The target was the Halobacterial output domain-containing protein, from Halobacteria.

Target sequence: MERELQPSVAVVEAVARAEGTDPMALDPSLYRAIDPDALDRLVESADEELTVEFTFAGYTVRVDGFGDVTLSPSDRTSGSSNQPKRSCNGVR

Starting nanobody, numbered sequentially along the chain: QVQLQESGGGLVQPGGSLRLSCAASGTPIERLVLGWYRQAPGKERELVASIYGGDNPQYAESVEGRFTISRDNVKNTLYLQMNSLKPEDTAMYYCRDKQYNSWGQGTQVTVSS

Predicted structure:
């Protein structure tokens, strides 16, 4: 993925492709997981050794210093979660 | 955070054209995932056009071939060129960014026979 596509946009498009859906139809918006502007500025200023990792839309998202995005499923592996990631209210 | 401001709406005769603008501030437009929505009275908002991934536009079937979405990163502005307007295009038109789930205030387009 080339640098002309901002990392924050690349994240949304990668998740949308993995979900088989239009980026405008994704829920939640990226801002709920990470500030898109902050992510893009961080990658722009970073050297090649940066890695940013966060959970978004049921995926563990990893962005490197080149802006390349890697996804792995997060919420669909229910046996590996120690607690709700989205603060879903099973807790009083 | 991003602020979106639409302009360019108005009253136009069927077959006419309008160009809507959505000025973005607070963040560069290339960091946004953008689309135009519209809402006619008594109806739900519907996606009309979107643009993402290297300026790859997508359109609702009802406007395909008549509307063109584009953006200008220097002016930080999203556009919707609307040609061959029909009375059913009458609606409040909204600019939306999916990254922050932000909406503009809307601009009215009225196509009167």
């Amino acid at each position: 993925m080339e640098r002309e596509l901002q990392p924050s946009v690349a994240v949304v498009e990668a998740v949308a492709r993995a979900e088989g859906t239009d980026p405008m139809a994704l829920d939640p918006s990226l801002y709920r997981a990470i500030d898109p502007d902050a992510l893009d500025r961080l990658v722009e200023s970073a050297d090649e050794e940066l890695t940013v990792e966060f959970t978004f839309a049921g995926y563990t998202v990893r962005v490197d210093g080149f802006g390349d995005v890697t996804l792995s499923p997060s919420d669909r592996t229910s046996g590996s979660s120690n607690q709700p990631k989205r603060s879903c209210n099973g807790v009083r | 955070q991003v602020q979106l401001q639409e302009s360019g709406g108005g009253l136009v005769q069927p077959g006419g054209s309008l160009r809507l603008s959505c000025a973005a501030s607070g963040t560069p437009i290339e960091r946004l995932v953008l689309g135009w929505y519209r809402q006619a009275p008594g109806k739900e908002r519907e996606l009309v056009a979107s643009i993402y991934g290297g300026d790859n536009p997508q359109y609702a079937e009802s406007v395909e071939g008549r509307f063109t979405i584009s953006r200008d990163n220097v002016k930080n502005t999203l556009y919707l060129q609307m040609n061959s307007l029909k009375p059913e295009d009458t609606a409040m038109y909204y600019c939306r960014d999916k990254q922050y789930n932000s909406w503009g205030q809307g601009t009215q387009v009225t196509v009167s026979s």

Every structure and binding outcome described here was predicted by computation, and none was measured.

## Mutant 1: R31→K

In silico, the affinity of the R31→K mutant was on par with that of the starting design, the first baseline. In the binder's CDR1, R31 had rested against target Q6 and D40 and formed salt bridges with D37, D40 and E44, while lying near the like-charged target R41. Lysine kept only the Q6 contact and the D37 bridge. The other bridges may have added little, or relief from repulsion may have offset their loss. The replacement was not kept.

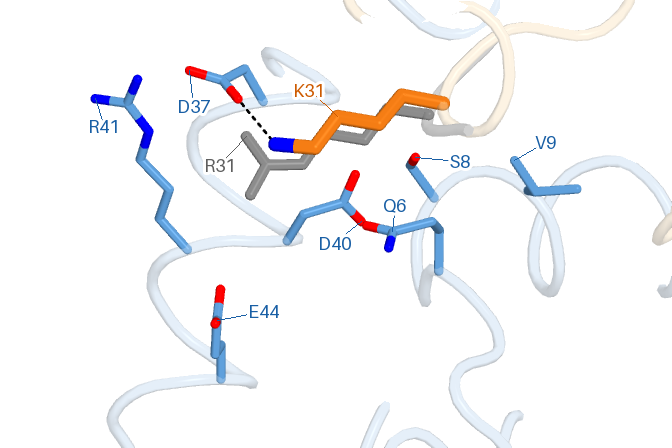
R31→K, with the old side chain in gray, the new one in orange, and target residues including Q6, D37, D40, R41 and E44 in blue. These views use one predicted model apiece and draw its polar contacts as dashes; the text counts only contacts that most of the models share.

## Mutant 2: N101→D

The binder was changed by N101→D in CDR3, and what followed was an enhancement of predicted binding. Both residues only grazed target S29, so the local contacts did not explain the gain. Elsewhere, binder framework residue Y37 acquired a hydrogen bond to the backbone of target M24. This mutant became the baseline.

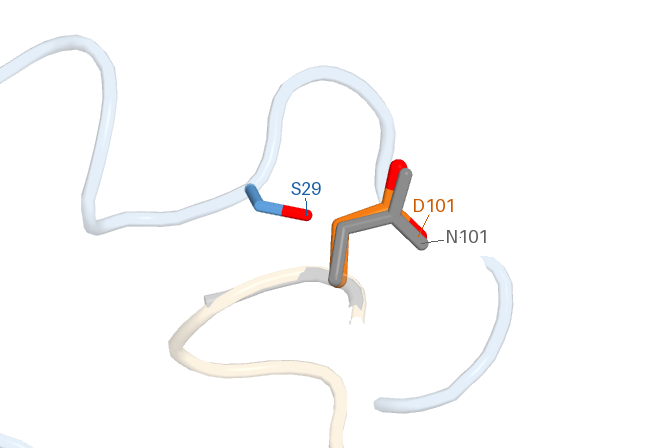
N101→D beside target S29.

## Mutant 3: K98→F

Per the model, K98→F probably boosted affinity by a large margin. The CDR3 lysine had touched target M24 and L26 and donated a hydrogen bond to the L26 backbone. Phenylalanine gave up that bond, kept the backbone hydrogen bond to target S29, and nestled among V12, M24, L26, P28, S29, L30 and F56. This largely nonpolar pocket presumably suited a neutral ring better than a charged amine, which is costly to bury. Binder R31 stopped packing against target D40, but F98 was carried forward.

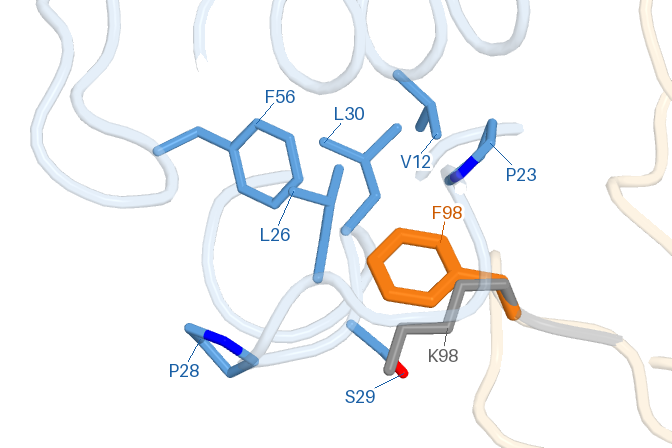
K98→F among target V12, L26, P28, S29, L30 and F56.

## Mutant 4: R31→P, L32→V, F98→Y

What R31→P, L32→V and F98→Y did, basically, was sharply reduce predicted binding. No reliable pose emerged, so only the old contacts offered clues. Proline could not reproduce the salt bridge from binder R31 to target D37, and tyrosine added a hydroxyl to a ring that had sat in nonpolar surroundings. Binder L32 had merely brushed target V9. The effects could not be separated, and the baseline stood.

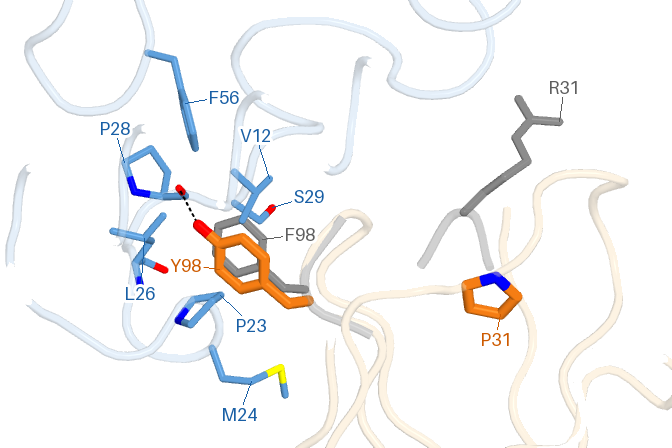
F98→Y and R31→P, with target residues including V12, M24, L26 and F56.

## Mutant 5: Y100→I

Under Y100→I, interaction with the target was predicted to be disfavored. The CDR3 tyrosine had lain against target Y31 and P36, with hydrogen bonds to D35 and the backbone of D37. Isoleucine retained only the Y31 contact, and binder R31 also lost its bridge to target D37. A new backbone bond between binder Q99 and target L30 apparently could not make up for the missing ring and hydroxyl. Y100 stayed.

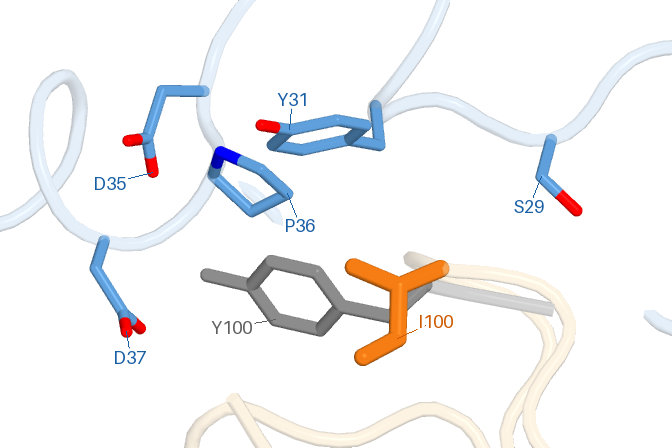
Y100→I with target S29, Y31, D35, P36 and D37.

## Mutant 6: R31→K, S50→T, G53→S

With R31→K, S50→T and G53→S, the binder was expected to bind more tightly. K31 preserved the contacts with target Q6 and D37 without placing its charge close to R41. In CDR2, T50 kept serine's hydrogen bond to target D22 and, being a methyl group larger, also packed against D22 and M24. S53 added a side-chain hydrogen bond to target E13 alongside the existing backbone one.

Elsewhere, binder V33 reached target P23, while binder Y100 lost its bond to target D35. Since R31→K had been neutral earlier, the CDR2 pair seemed the likelier source of the gain, though neither was tested alone. All three replacements entered the baseline.

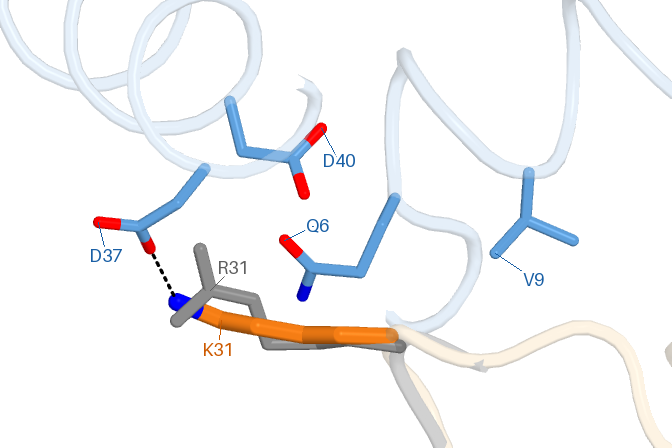
R31→K with target Q6, V9, D37 and D40.

## Mutant 7: T50→Y, Q58→Y, D101→L

In silico, the affinity of the mutant carrying T50→Y, Q58→Y and D101→L declined steeply relative to the baseline. The binder could not be placed with confidence. Its Q58 and D101 had only skimmed target D22 and S29, respectively, whereas T50 had fitted closely against D22 and M24. Crowding by a tyrosine at position 50 was therefore a plausible but unproven cause. All three were dropped.

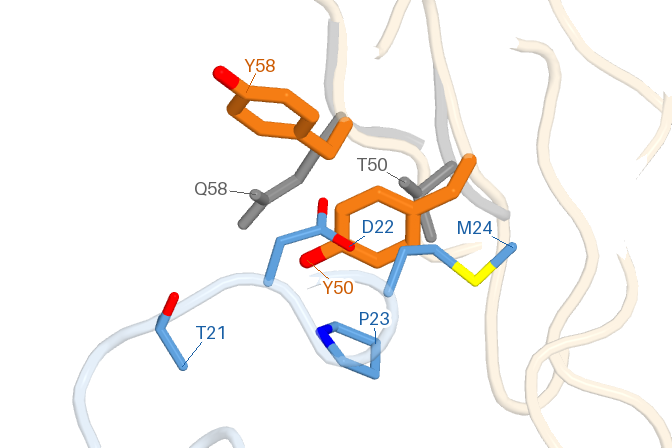
T50→Y and Q58→Y laid onto the earlier design's pose, with target T21, D22, P23 and M24.

## Mutant 8: R96→S, F98→G, Y100→M

The binder's CDR3 was changed by R96→S, F98→G and Y100→M. What followed was a severe impairment of predicted binding, with no dependable complex. Serine lacked the reach that had let R96 lean on target M24 and bond to its backbone. Glycine offered no side chain for the pocket, and methionine had no ring to lay against target Y31 and P36. Any of these losses could have mattered, and the baseline was unchanged.

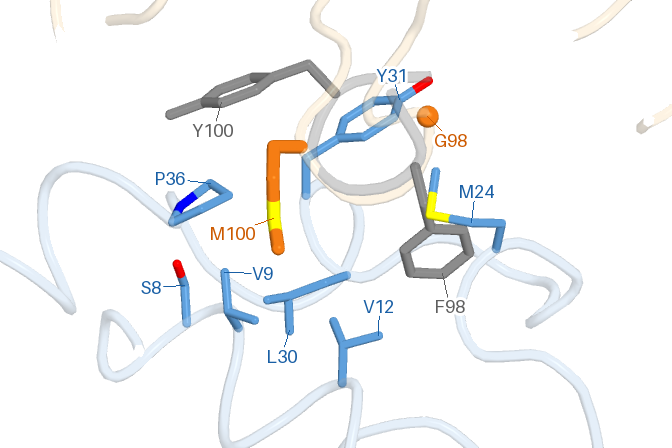
F98→G and Y100→M, with target residues including V12, M24, L30, Y31 and P36.

## Mutant 9: Y52→W, F98→Q, Q99→L

Per the model, Y52→W, F98→Q and Q99→L together probably did not alter affinity much. In CDR2, W52 kept the contacts with target E13 and P23 and extended to R17. Q98 filled less of the pocket than phenylalanine, touching target V12, M24 and S29, but it hydrogen-bonded to the L26 backbone. L99 lost glutamine's hydrogen bonds to target S8, kept the backbone pairing with Y31, and packed against S8, V12, L30 and P36. Binder Q58 also gained a hydrogen bond to target D22.

Leucine may have taken over some of the ring's nonpolar packing, an example of how neighboring residues can compensate for one another. With no net gain, the baseline was retained.

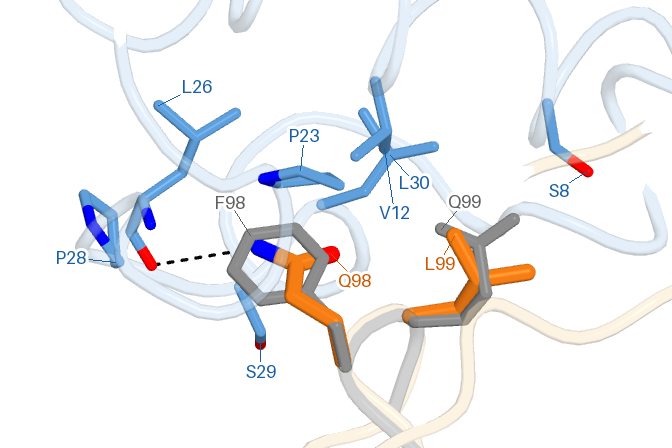
F98→Q and Q99→L, with target residues including S8, V12, L26, S29 and L30.

## Mutant 10: Y52→F, R96→E, F98→M

What Y52→F, R96→E and F98→M did was greatly reduce modelled binding. The pose shifted, and F52 traded target P23 for A16 and R17 while staying against E13. E96 made no lasting contact, perhaps because a negative charge was unwelcome on this acidic target. M98 packed against only target V12 and L26, although it gained a backbone bond with L30. Binder K31 also let go of target Q6 and D37. New contacts from binder V33, Q99 and Y100 seemingly did not compensate, and the set was discarded.

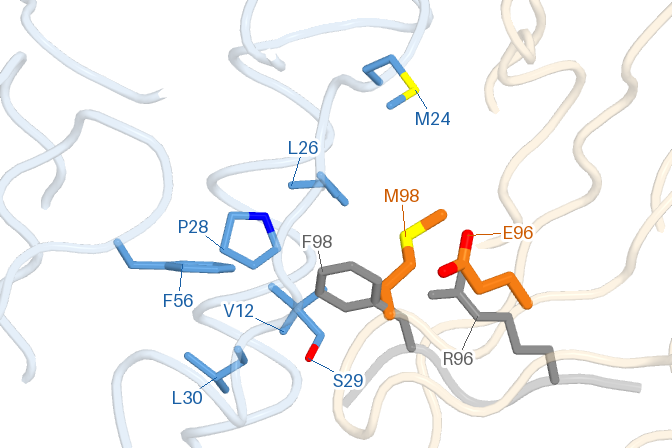
F98→M and R96→E, with target residues including V12, M24, L26, L30 and F56.

## Mutant 11: S53→R

Under S53→R, the computed interaction with the target was strongly disfavored. Serine had held target E13 through both backbone and side-chain hydrogen bonds. Arginine replaced these with a salt bridge and packing against target L5 and E13, but brought its charge close to target R17. That repulsion and the loss of the short-range bonds probably outweighed the gains, which included a hydrogen bond from binder R96 to target S29. S53 remained.

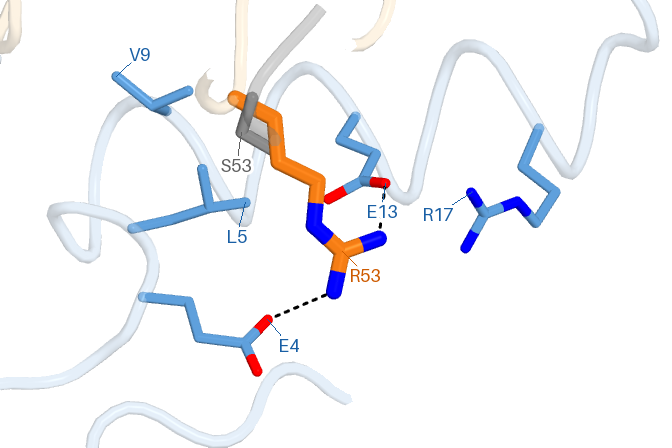
S53→R with target E4, L5, V9, E13 and R17.

## Mutant 12: Q99→S

With Q99→S, the binder was expected to bind far less tightly, and no convincing pose was found. Glutamine had hydrogen-bonded to the side chain and backbone of target S8, touched P36, and paired through its backbone with Y31. Serine, although polar, was probably too short to span this site. Because leucine had been tolerated in mutant 9, albeit with other changes, reach seemed more important than polarity alone. Q99 was kept.

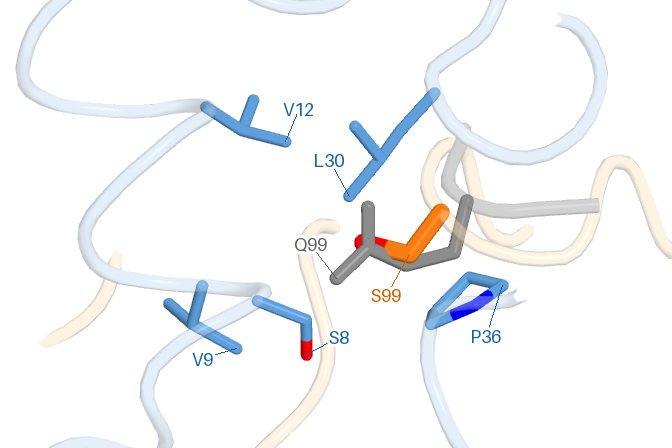
Q99→S with target S8, V9, V12, L30 and P36.

## Mutant 13: V33→Y

In silico, the V33→Y mutant's affinity fell far below the baseline's, and its placement on the target was uncertain. The CDR1 valine had been tucked against target V9, V12 and P23. That nonpolar patch likely left no room for a long aromatic side chain ending in a hydroxyl. Valine stayed.

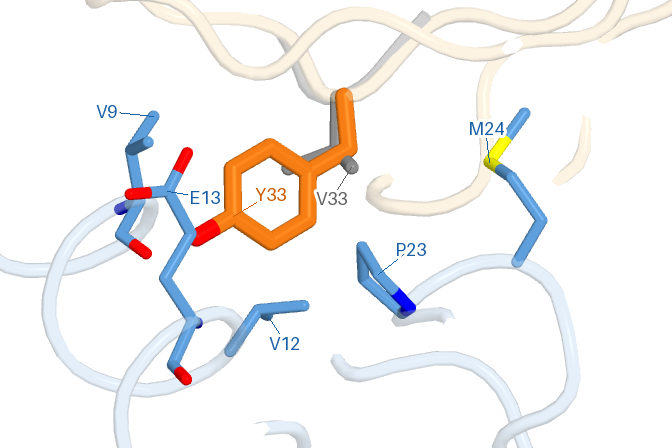
V33→Y laid onto the earlier design's pose, with target V9, V12, E13, P23 and M24.

## Mutant 14: F98→Y, Y100→E, D101→W

The binder was changed by F98→Y, Y100→E and D101→W, and predicted binding was heavily impaired, leaving no trustworthy pose. As in mutant 4, a hydroxyl may have fitted poorly in the pocket around binder position 98, but F98→Y was never tried alone. Glutamate also replaced the ring that had met target Y31 and P36, and would have put a negative charge near D35 and D37. Tryptophan added bulk where binder D101 had hardly reached target S29. None was carried forward.

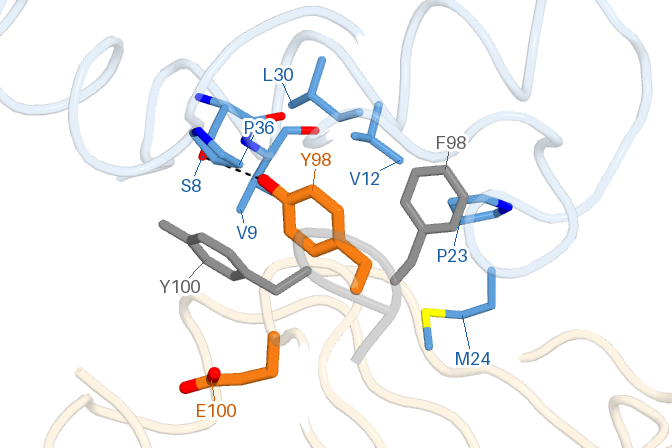
F98→Y and Y100→E, with target residues including V12, M24, L30 and P36.

## Mutant 15: L32→F

Per the model, L32→F probably lowered affinity a great deal, and no well-defined complex resulted. Leucine had made only glancing contact with target V9, so the interface contacts did not account for the loss. The larger ring may instead have disturbed the shape of CDR1, which positioned binder K31 and V33. The baseline kept L32.

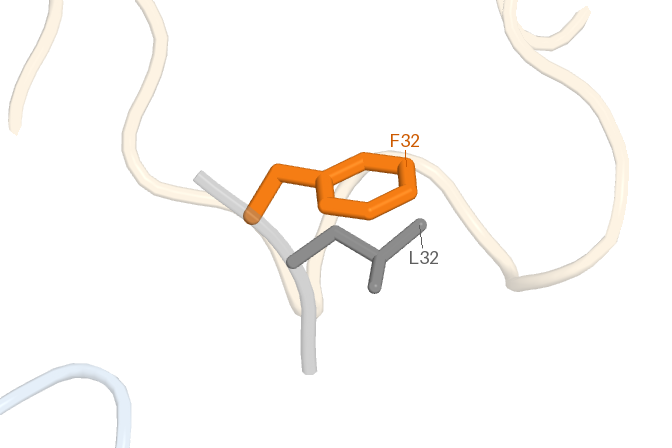
L32→F, with no target residue near enough to be drawn.

## Mutant 16: R96→L

What R96→L did, in the prediction, was reduce binding substantially. Arginine had lain against target M24 and hydrogen-bonded to its backbone, whereas leucine found no consistent partner. The pose moved, separating binder V33 from target P23 and removing the L47 packing and T50 hydrogen bond at target D22. Binder Y52, F98 and Q99 made new contacts with target A16, L30 and S8, respectively, without rescuing the result. Together with the shift in mutant 10, this suggested that R96 helped set the binder's orientation. The replacement was rejected.

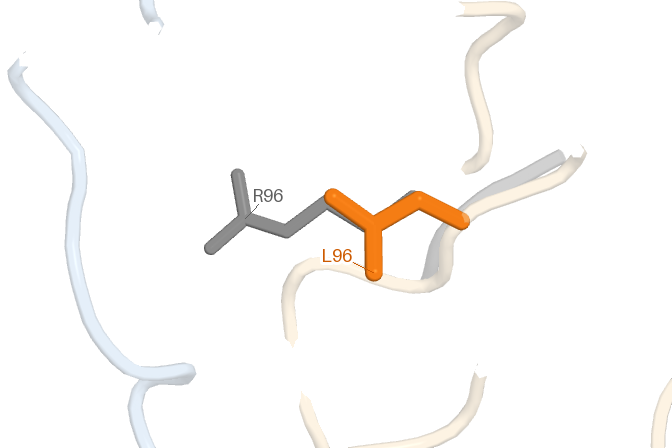
R96→L with the old binder laid onto the new pose and no target residue near enough to be drawn.

## The resulting design

The best design was mutant 6, which carried R31→K, S50→T, G53→S, K98→F and N101→D. It was predicted to bind far better than the starting nanobody, through a confidently modelled interface.

Final sequence: QVQLQESGGGLVQPGGSLRLSCAASGTPIEKLVLGWYRQAPGKERELVATIYSGDNPQYAESVEGRFTISRDNVKNTLYLQMNSLKPEDTAMYYCRDFQYDSWGQGTQVTVSS

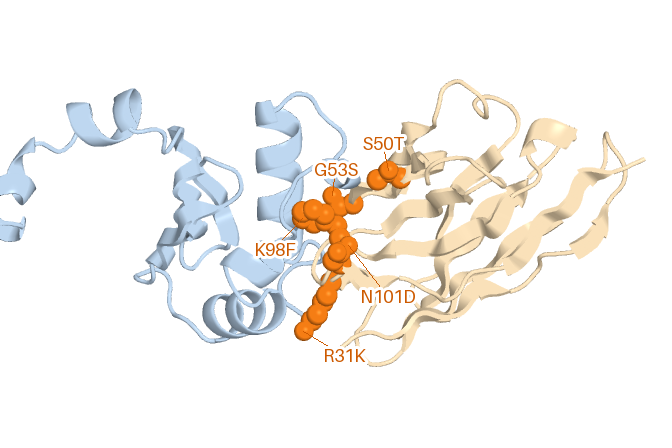
The whole final complex, with the target in pale blue, the binder in pale orange, and side chains that differ from the start as orange spheres.

## What this target wants from a binder

The predictions favored an interface built around the binder's CDR3. Phenylalanine at 98 filled the pocket lined by target V12, M24, L26, L30 and F56 and gave the largest computed gain. Around it, they favored arginine at 96 to hold target M24, a side chain at 99 long enough to span target S8 and P36, and tyrosine at 100 against target Y31 and P36. Q98 with L99 and W52 offered a comparable alternative, and aspartate was preferred to asparagine at 101 for unclear reasons.

In the other loops, the predictions favored compact residues: valine at 33 against the nonpolar patch, and threonine at 50 and serine at 53 offering hydroxyls to target D22 and E13. An aromatic residue at 52 covered target E13 and P23, and either lysine or arginine at 31 paired with target D37. The changes to avoid were bulky rings at binder positions 32 and 33, arginine at 53, a very short side chain at 99, and the loss of R96 or Y100. Tyrosine at 50 or 98 was also suspect, though it was seen only alongside other replacements.